# Fitting a helical minibinder to a PadR family protein

The target is a transcription regulator PadR N-terminal domain-containing protein from Chloroflexota, and the binder is a helical protein of 92 residues.

Target sequence: MAWLAAGGPSYMNPFVGLVLSKGGGLLPLYVLHLLWRKPRFGNDIMRELEQRSNGTWASNPGAIYPLLRLLERNGLLRGEWEDADRRTRRIYHLTEQGRQEYLQLKEMMKPGLEEALGVLRELYDELYEKA

Starting design: SIEELIKIKNKLFDIIEKLTDKILDVLERLEEKNGGKLSKKIIKELQKYAKLTDKFTEVSKSKNEESLIKAIKVLIEMIKQQIKILEQAEKE

In silico complex, binder last:
Amino acid sequence: MAWLAAGGPSYMNPFVGLVLSKGGGLLPLYVLHLLWRKPRFGNDIMRELEQRSNGTWASNPGAIYPLLRLLERNGLLRGEWEDADRRTRRIYHLTEQGRQEYLQLKEMMKPGLEEALGVLRELYDELYEKA
Amino acid sequence: SIEELIKIKNKLFDIIEKLTDKILDVLERLEEKNGGKLSKKIIKELQKYAKLTDKFTEVSKSKNEESLIKAIKVLIEMIKQQIKILEQAEKE
């Protein structure tokens, strides 16, 4: 949790910077959410993001795979190759630390999400429901 | 068919995942070797990769067959760029 909020400067190479700038900062939260529900292959995570994006949250393997590795290095996920010799697909599990960080991150981000929804609701009402 | 293109795209994702794992391992070793810094050459190659990831996002906004073919072509370019990053890192 704290290092996600702090930006994690000791891990900041161009891949990490790319990852943290995607999705308005919600990408780590949603990835943890998907794994909180069940273990998933990396390409399953990609497909879930594509389905949800509807053009606003475009999936990006250049962001998702570095994020998964970053979360694993910090102990939030555990990944295993399906075939250790060929390394064809990697399945990810949320660790207990990852579960706790997900719950804390969710609470930390809630006020900002509520504020954004309120602004959008007021704008929508002004543009469409008062006509 | 669109189903066949989606299967190809998913296989390319898996290849990118594998190469990303290798790249991150190599970058970590280079940073340790050079006091937390990466060379200008490596940074340039990573920036080229970052531009390709942005292109992938742009072409993937549409979901039709033409956009899927474009997305696959960008993924192939991303893999080529990942290989270039690994080759440059090996020289250092």
């Amino acid at each position: 949790m704290a290092w996600l909020a702090a930006g994690g400067p000791s891990y900041m190479n161009p891949f990490v910077g790319l990852v943290l700038s995607k999705g308005g900062g919600l990408l780590p939260l949603y990835v943890l959410h998907l794994l909180w529900r069940k273990p998933r292959f990396g390409n399953d995570i990609m497909r879930e993001l594509e389905q949800r994006s509807n053009g606003t949250w475009a999936s990006n393997p250049g962001a998702i795979y570095p994020l998964l590795r970053l979360l694993e290095r910090n102990g939030l996920l555990r990944g295993e190759w399906e075939d250790a010799d060929r390394r064809t697909r990697r399945i990810y599990h949320l660790t207990e630390q990852g579960r706790q960080e997900y719950l804390q991150l969710k609470e930390m981000m809630k006020p900002g999400l509520e504020e954004a929804l309120g602004v959008l609701r007021e704008l929508y009402d002004e543009l469409y429901e008062k006509a | 068919s669109i189903e066949e293109l989606i299967k190809i795209k998913n296989k390319l994702f898996d290849i990118i995942e594998k190469l990303t794992d290798k790249i991150l391992d190599v970058l970590e070793r280079l940073e340790e070797k050079n006091g937390g810094k990466l060379s200008k050459k490596i940074i340039k190659e990573l920036q080229k990769y970052a531009k390709l990831t942005d292109k992938f996002t742009e072409v993937s906004k549409s979901k039709n067959e033409e956009s899927l073919i474009k997305a696959i072509k960008v993924l192939i370019e991303m893999i080529k760029q990942q290989i270039k990053i690994l080759e440059q890192a090996e020289k250092e």

The binder's first helix supplies most of the interface. Its F13, I16, E17 and T20 gather around target Y65, while its K9 forms a salt bridge with target E50. Farther along, binder D21, D25 and E28 pair with the target's arginines R69 and R73. The second helix lies across target F15 and the stretch from N60 to G62.

All structures and outcomes here are predictions from a structural model, plausible but never measured. Each variant is compared with the working design, the best one up to that point.

## N10P

The N10P variant has enhanced predicted binding. In the first helix, N10 only grazes target R47, and the proline just brushes target N43. Such light contacts do not explain the gain. P10 is carried forward.

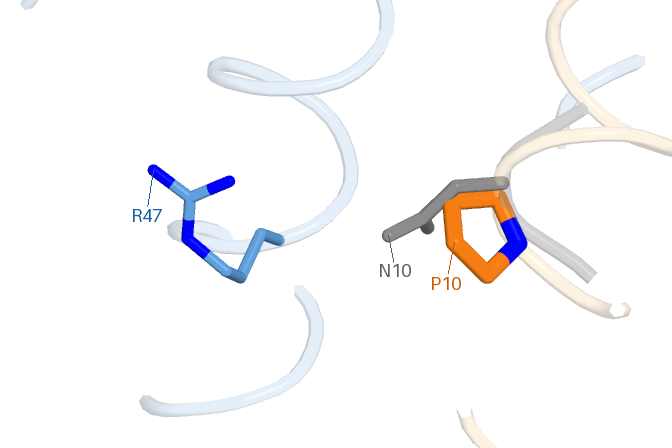
N10P near target R47, with the old side chain in gray, the new one in orange and the target in blue. Here and below, any dashes link polar atoms that lie close in one sampled model; the description keeps to bonds found in a majority of the models.

## E17V

For predicted binding, E17V is strongly detrimental. Binder E17 rests against target Y65 and hydrogen bonds to target Y92, and with valine the binder has no reliable placement. Valine's short, nonpolar side chain cannot make that bond, which probably contributes to the loss. E17 stays.

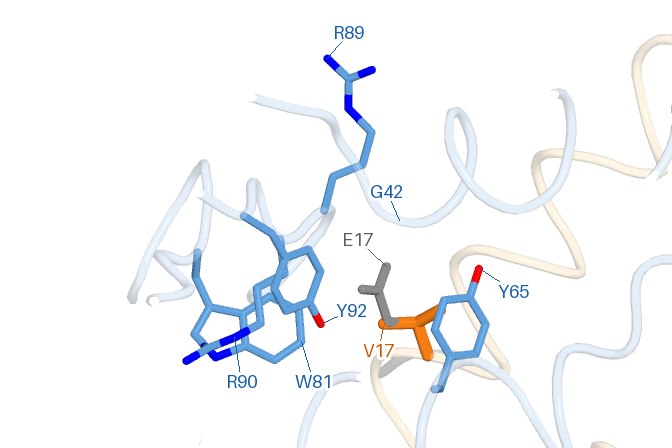
E17V laid onto the working design's pose, near target Y65, W81 and Y92.

## K9H, L24D and T57K

K9H, L24D and T57K, when placed in the working design, shift modelled binding sharply downward. Beforehand, binder K9 pairs with target E50, L24 lies against target P66 and R69, and T57 hydrogen bonds to target N60. No dependable complex emerges afterward. Burying a charge at position 24 could be costly, but the three effects cannot be separated. None is kept.

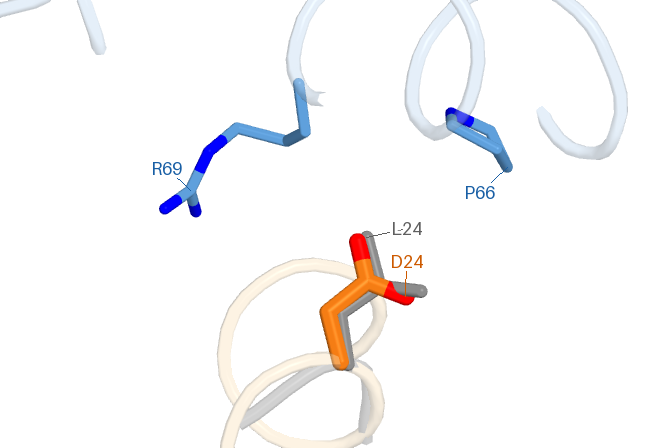
L24D laid onto the working design's pose, beside target P66 and R69.

## T20R, A50V and L75V

If the binder undergoes T20R, A50V and L75V, its complex is expected to form far less readily. Binder T20 sits against target Y65 and P66, whereas A50 in the second helix has no lasting contact and L75 in the third only skims target P61. The variant's placement is uncertain, and it is dropped. Arginine may crowd the interface, or the valines may disturb the binder's helices.

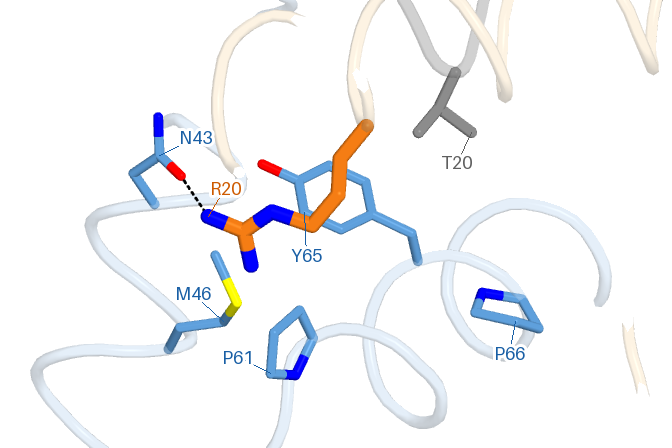
T20R with target P61, Y65 and P66.

## F13Y, T53S and T57D

With F13Y, T53S and T57D, predicted binding improves. Binder F13 touches target M46 and P61. Tyrosine keeps both contacts, meets target Y65 and adds a hydrogen bond to target E50, a natural partner for its hydroxyl.

On the second helix, S53 retains the backbone hydrogen bond to target N60 and adds another bond to it, while giving up contact with target G62. Binder D57 bonds to N60 as threonine does. Better polar pairing plausibly explains the gain, and all three replacements are carried forward.

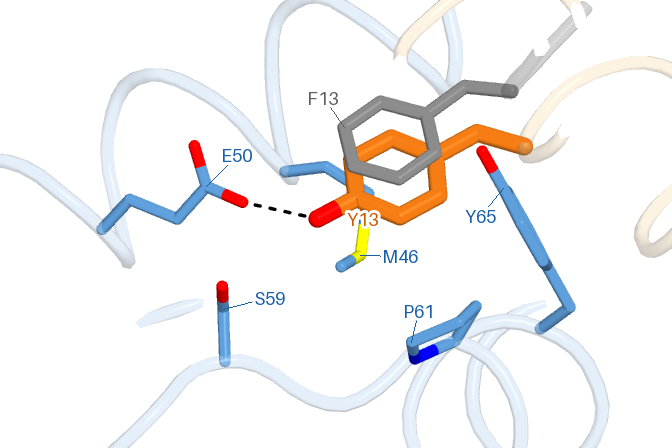
F13Y among target M46, E50, P61 and Y65.

## Y49F

Introducing Y49F is predicted to raise binding. Either ring on the second helix lies against target F15 and G62, so removing the hydroxyl may spare the cost of burying an unpaired polar group. Contacts also shift elsewhere: binder L24 reaches target Y11 and M12, while D25 loses a salt bridge to target R73. F49 joins the working design.

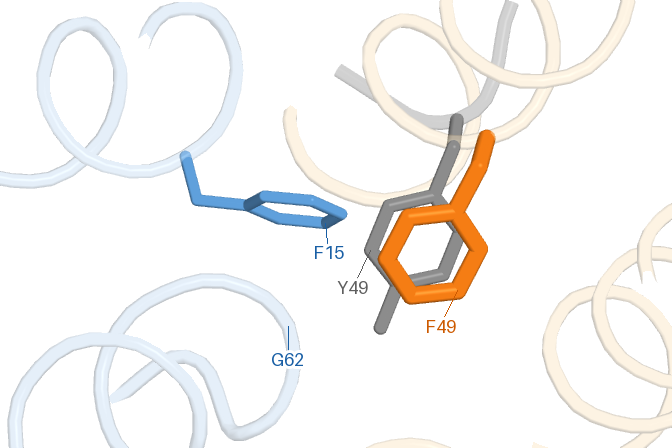
Y49F beside target F15 and G62.

## I16M, T20W and E28L

The variant with I16M, T20W and E28L shows greatly diminished computed binding. Binder position 16 still touches target P61, and W20 adds target F15 to threonine's contacts. Binder L28 stays against target Y11 and R73 but cannot form glutamate's salt bridge with the arginine. The missing charge or the bulky tryptophan may be responsible. The working design is unchanged.

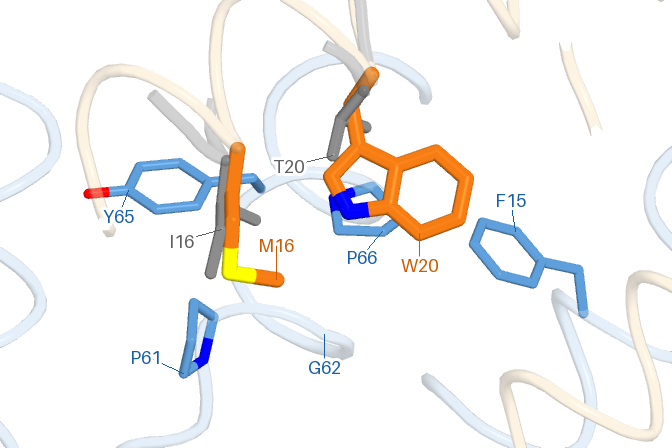
T20W and I16M with target F15, P61, Y65 and P66.

## K9A, L24R and D57E

For modelled binding, the combination of K9A, L24R and D57E is severely detrimental. Binder K9 pairs with target E50, L24 nestles among target Y11, M12, F15 and R69, and D57 engages target K22 and N60. The variant has no trustworthy bound arrangement and is set aside. Both charged replacements at position 24 accompany large losses, suggesting a nonpolar site, though neither is tested alone.

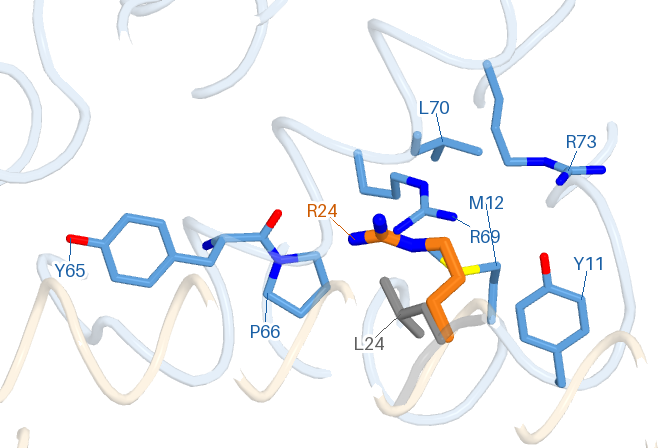
L24R laid onto the working design's pose, among target Y11, M12, R69 and R73.

## E31I

E31I, when placed in the working design, shifts predicted binding unfavorably. Late in the first helix, E31 hydrogen bonds to target S10 and the backbone of target Y11. Isoleucine makes neither bond and only grazes target N13. Binder L24, L27 and E28 also lose touch with Y11, so the glutamate may help hold that segment close in this design. The replacement is not adopted here.

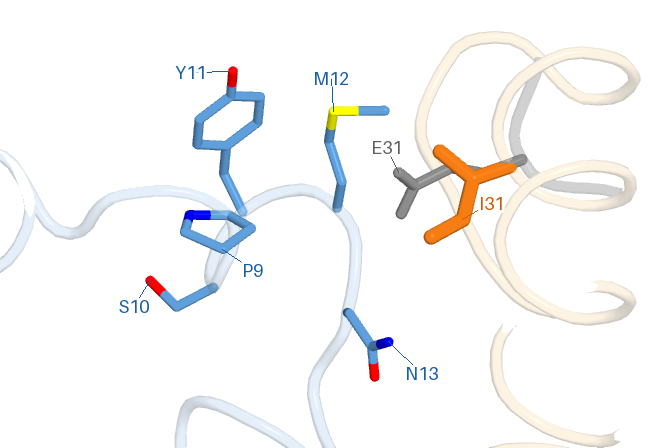
E31I near target S10, Y11 and N13.

## Y13F, E17R and D57T

If the binder undergoes Y13F, E17R and D57T, the complex is predicted to form much less readily. The replacements remove the hydroxyl facing target E50, reverse the charge beside target Y92 and remove the acid paired with target K22. No convincing placement results, and none is kept. The loss resembles that of E17V, although position 17 cannot take sole blame here.

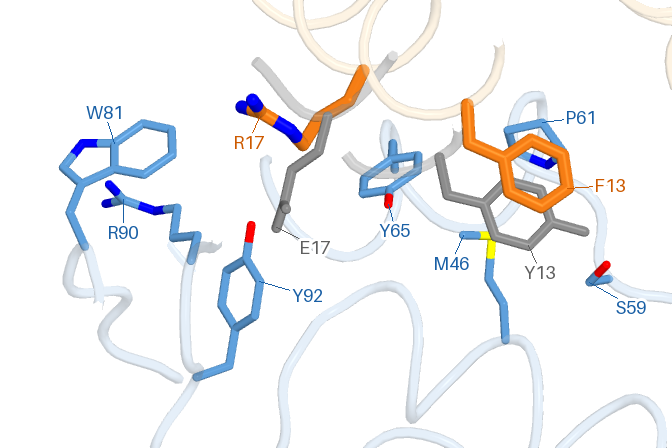
Y13F and E17R with target M46, P61, Y65 and Y92.

## I6K, P10N and E32K

With I6K, P10N and E32K, computed binding is essentially unaffected. Binder positions 6 and 32 have no persistent target contact before or after, and position 10 loses only a glancing touch on target N43. Proline thus appears dispensable, at least alongside these lysines. The working design stays as it is.

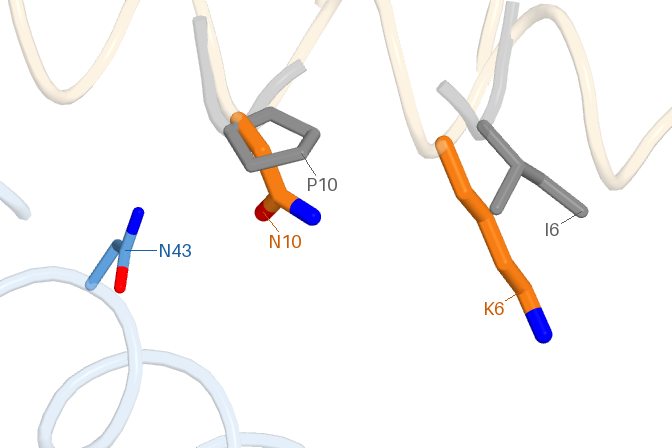
P10N and I6K with target N43.

## Y13M

Introducing Y13M is expected to lower binding greatly. Methionine preserves the contacts with target M46 and P61 but loses those with Y65 and E50, including the hydrogen bond. Binder D14 also loses its bond to target N43. A flexible nonpolar chain seems to do only part of tyrosine's job, and Y13 stays.

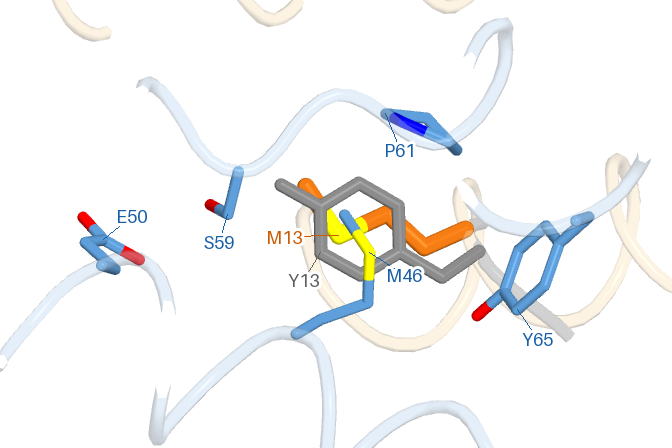
Y13M among target M46, E50, P61 and Y65.

## D21L, E31I and A50L

The variant with D21L, E31I and A50L has enhanced modelled binding. Binder D21 forms a salt bridge with target R69 and touches target W81. Leucine instead fits against target R69, W81 and R90. Arginine has a hydrocarbon stem, so two arginines and a tryptophan can offer a good nonpolar surface.

Binder I31 gives up glutamate's hydrogen bonds but this time touches target Y11, and position 50 moves its contact from target L18 to F15. All three replacements are carried forward, including E31I, which is unfavorable alone in the earlier test.

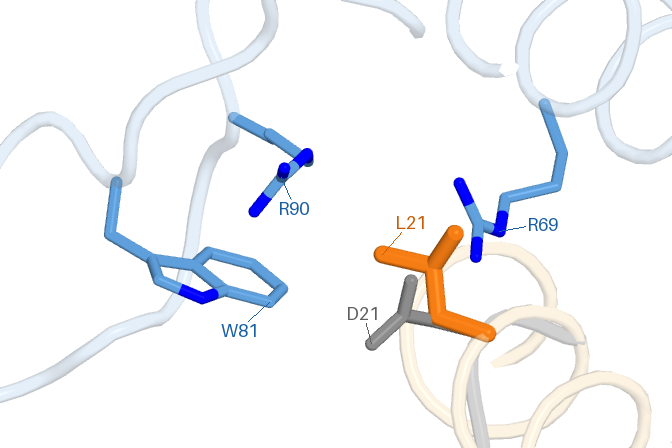
D21L with target R69, W81 and R90.

## L21D

For predicted binding, L21D is highly detrimental. Aspartate restores the salt bridge with target R69 but loses target W81 and R90. Farther away, binder K9 and Y13 lose their polar links to target E50. This reversal isolates position 21 and suggests that covering the patch is worth more than pairing a charge. L21 stays.

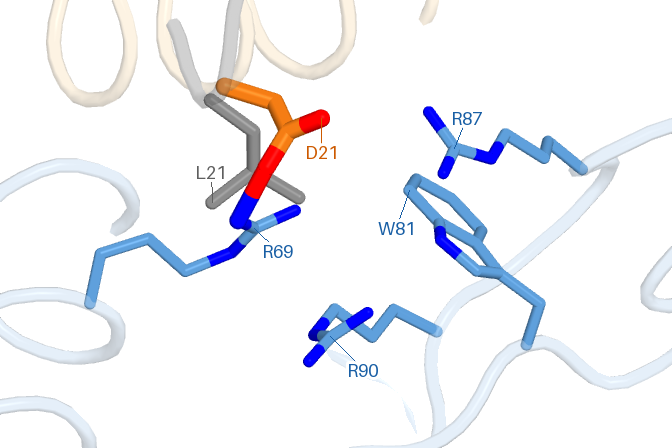
L21D with target R69, W81, R87 and R90.

## Y13M with L21, I31 and L50 present

Y13M, when placed in this newer working design, again shifts computed binding far downward. Methionine holds target M46 and P61 while losing E50 and Y65, and binder K9 loses its salt bridge too. The preference for tyrosine holds in both backgrounds, so Y13 is retained.

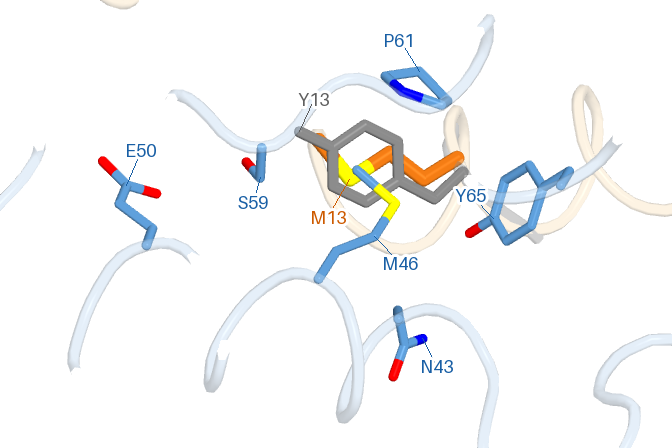
Y13M near target N43, M46, E50, P61 and Y65.

## Y13E, I16T and L24M

With Y13E, I16T and L24M, predicted binding suffers badly. Binder E13 trades tyrosine's contacts for a salt bridge with target R47 and a backbone hydrogen bond with target Y65. Binder T16 keeps target Y65 but loses P61, and M24 loses target Y11 and M12. The new polar links apparently cannot repay the lost packing, and the variant is dropped.

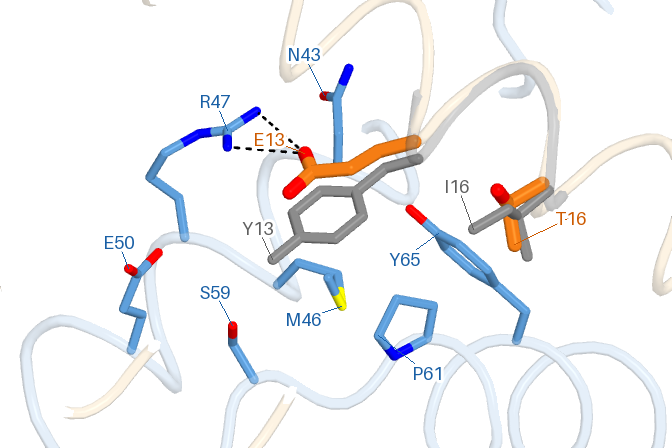
Y13E and I16T with target M46, R47, P61 and Y65.

## The final design

The best design carries N10P, F13Y, D21L, E31I, Y49F, A50L, T53S and T57D. Its predicted binding is far better than that of the starting design, and its interface is modelled with confidence.

Final sequence: SIEELIKIKPKLYDIIEKLTLKILDVLERLIEKNGGKLSKKIIKELQKFLKLSDKFDEVSKSKNEESLIKAIKVLIEMIKQQIKILEQAEKE

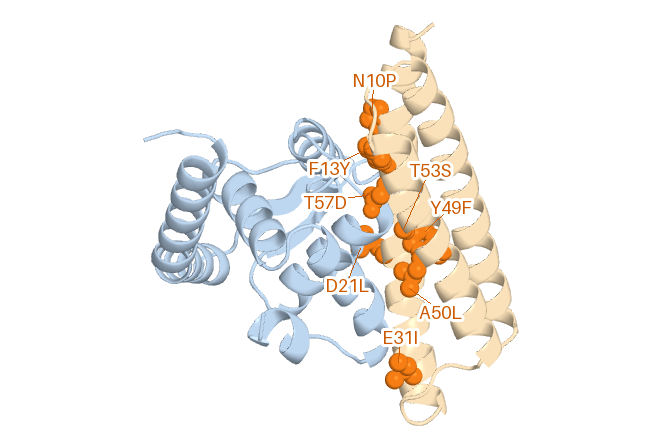
The whole final complex, with the target in pale blue, the binder in pale orange and side chains that differ from the start as orange spheres.

## What this target wants from a binder

The clearest preferences lie on the binder's first helix. The predictions favor tyrosine at 13, covering target M46, P61 and Y65 while bonding to E50; glutamate at 17, bonding to target Y92; and leucine at 21, against target R69, W81 and R90. On the second helix, they favor phenylalanine over tyrosine at 49, beside target F15 and G62.

Less certainly, because the evidence comes from combined replacements, they favor a compact residue at binder position 20 and leucine at 24. The same caution applies to the charge pairs of binder K9, E28 and D57 with target E50, R73 and K22, respectively, and to binder S53 beside target N60. The choices at binder positions 10 and 31 appear to depend on context.

The predictions argue against removing the ring at binder position 13, giving up the glutamate at 17 or returning to aspartate at 21, and probably against bulk at 20 or charge at 24.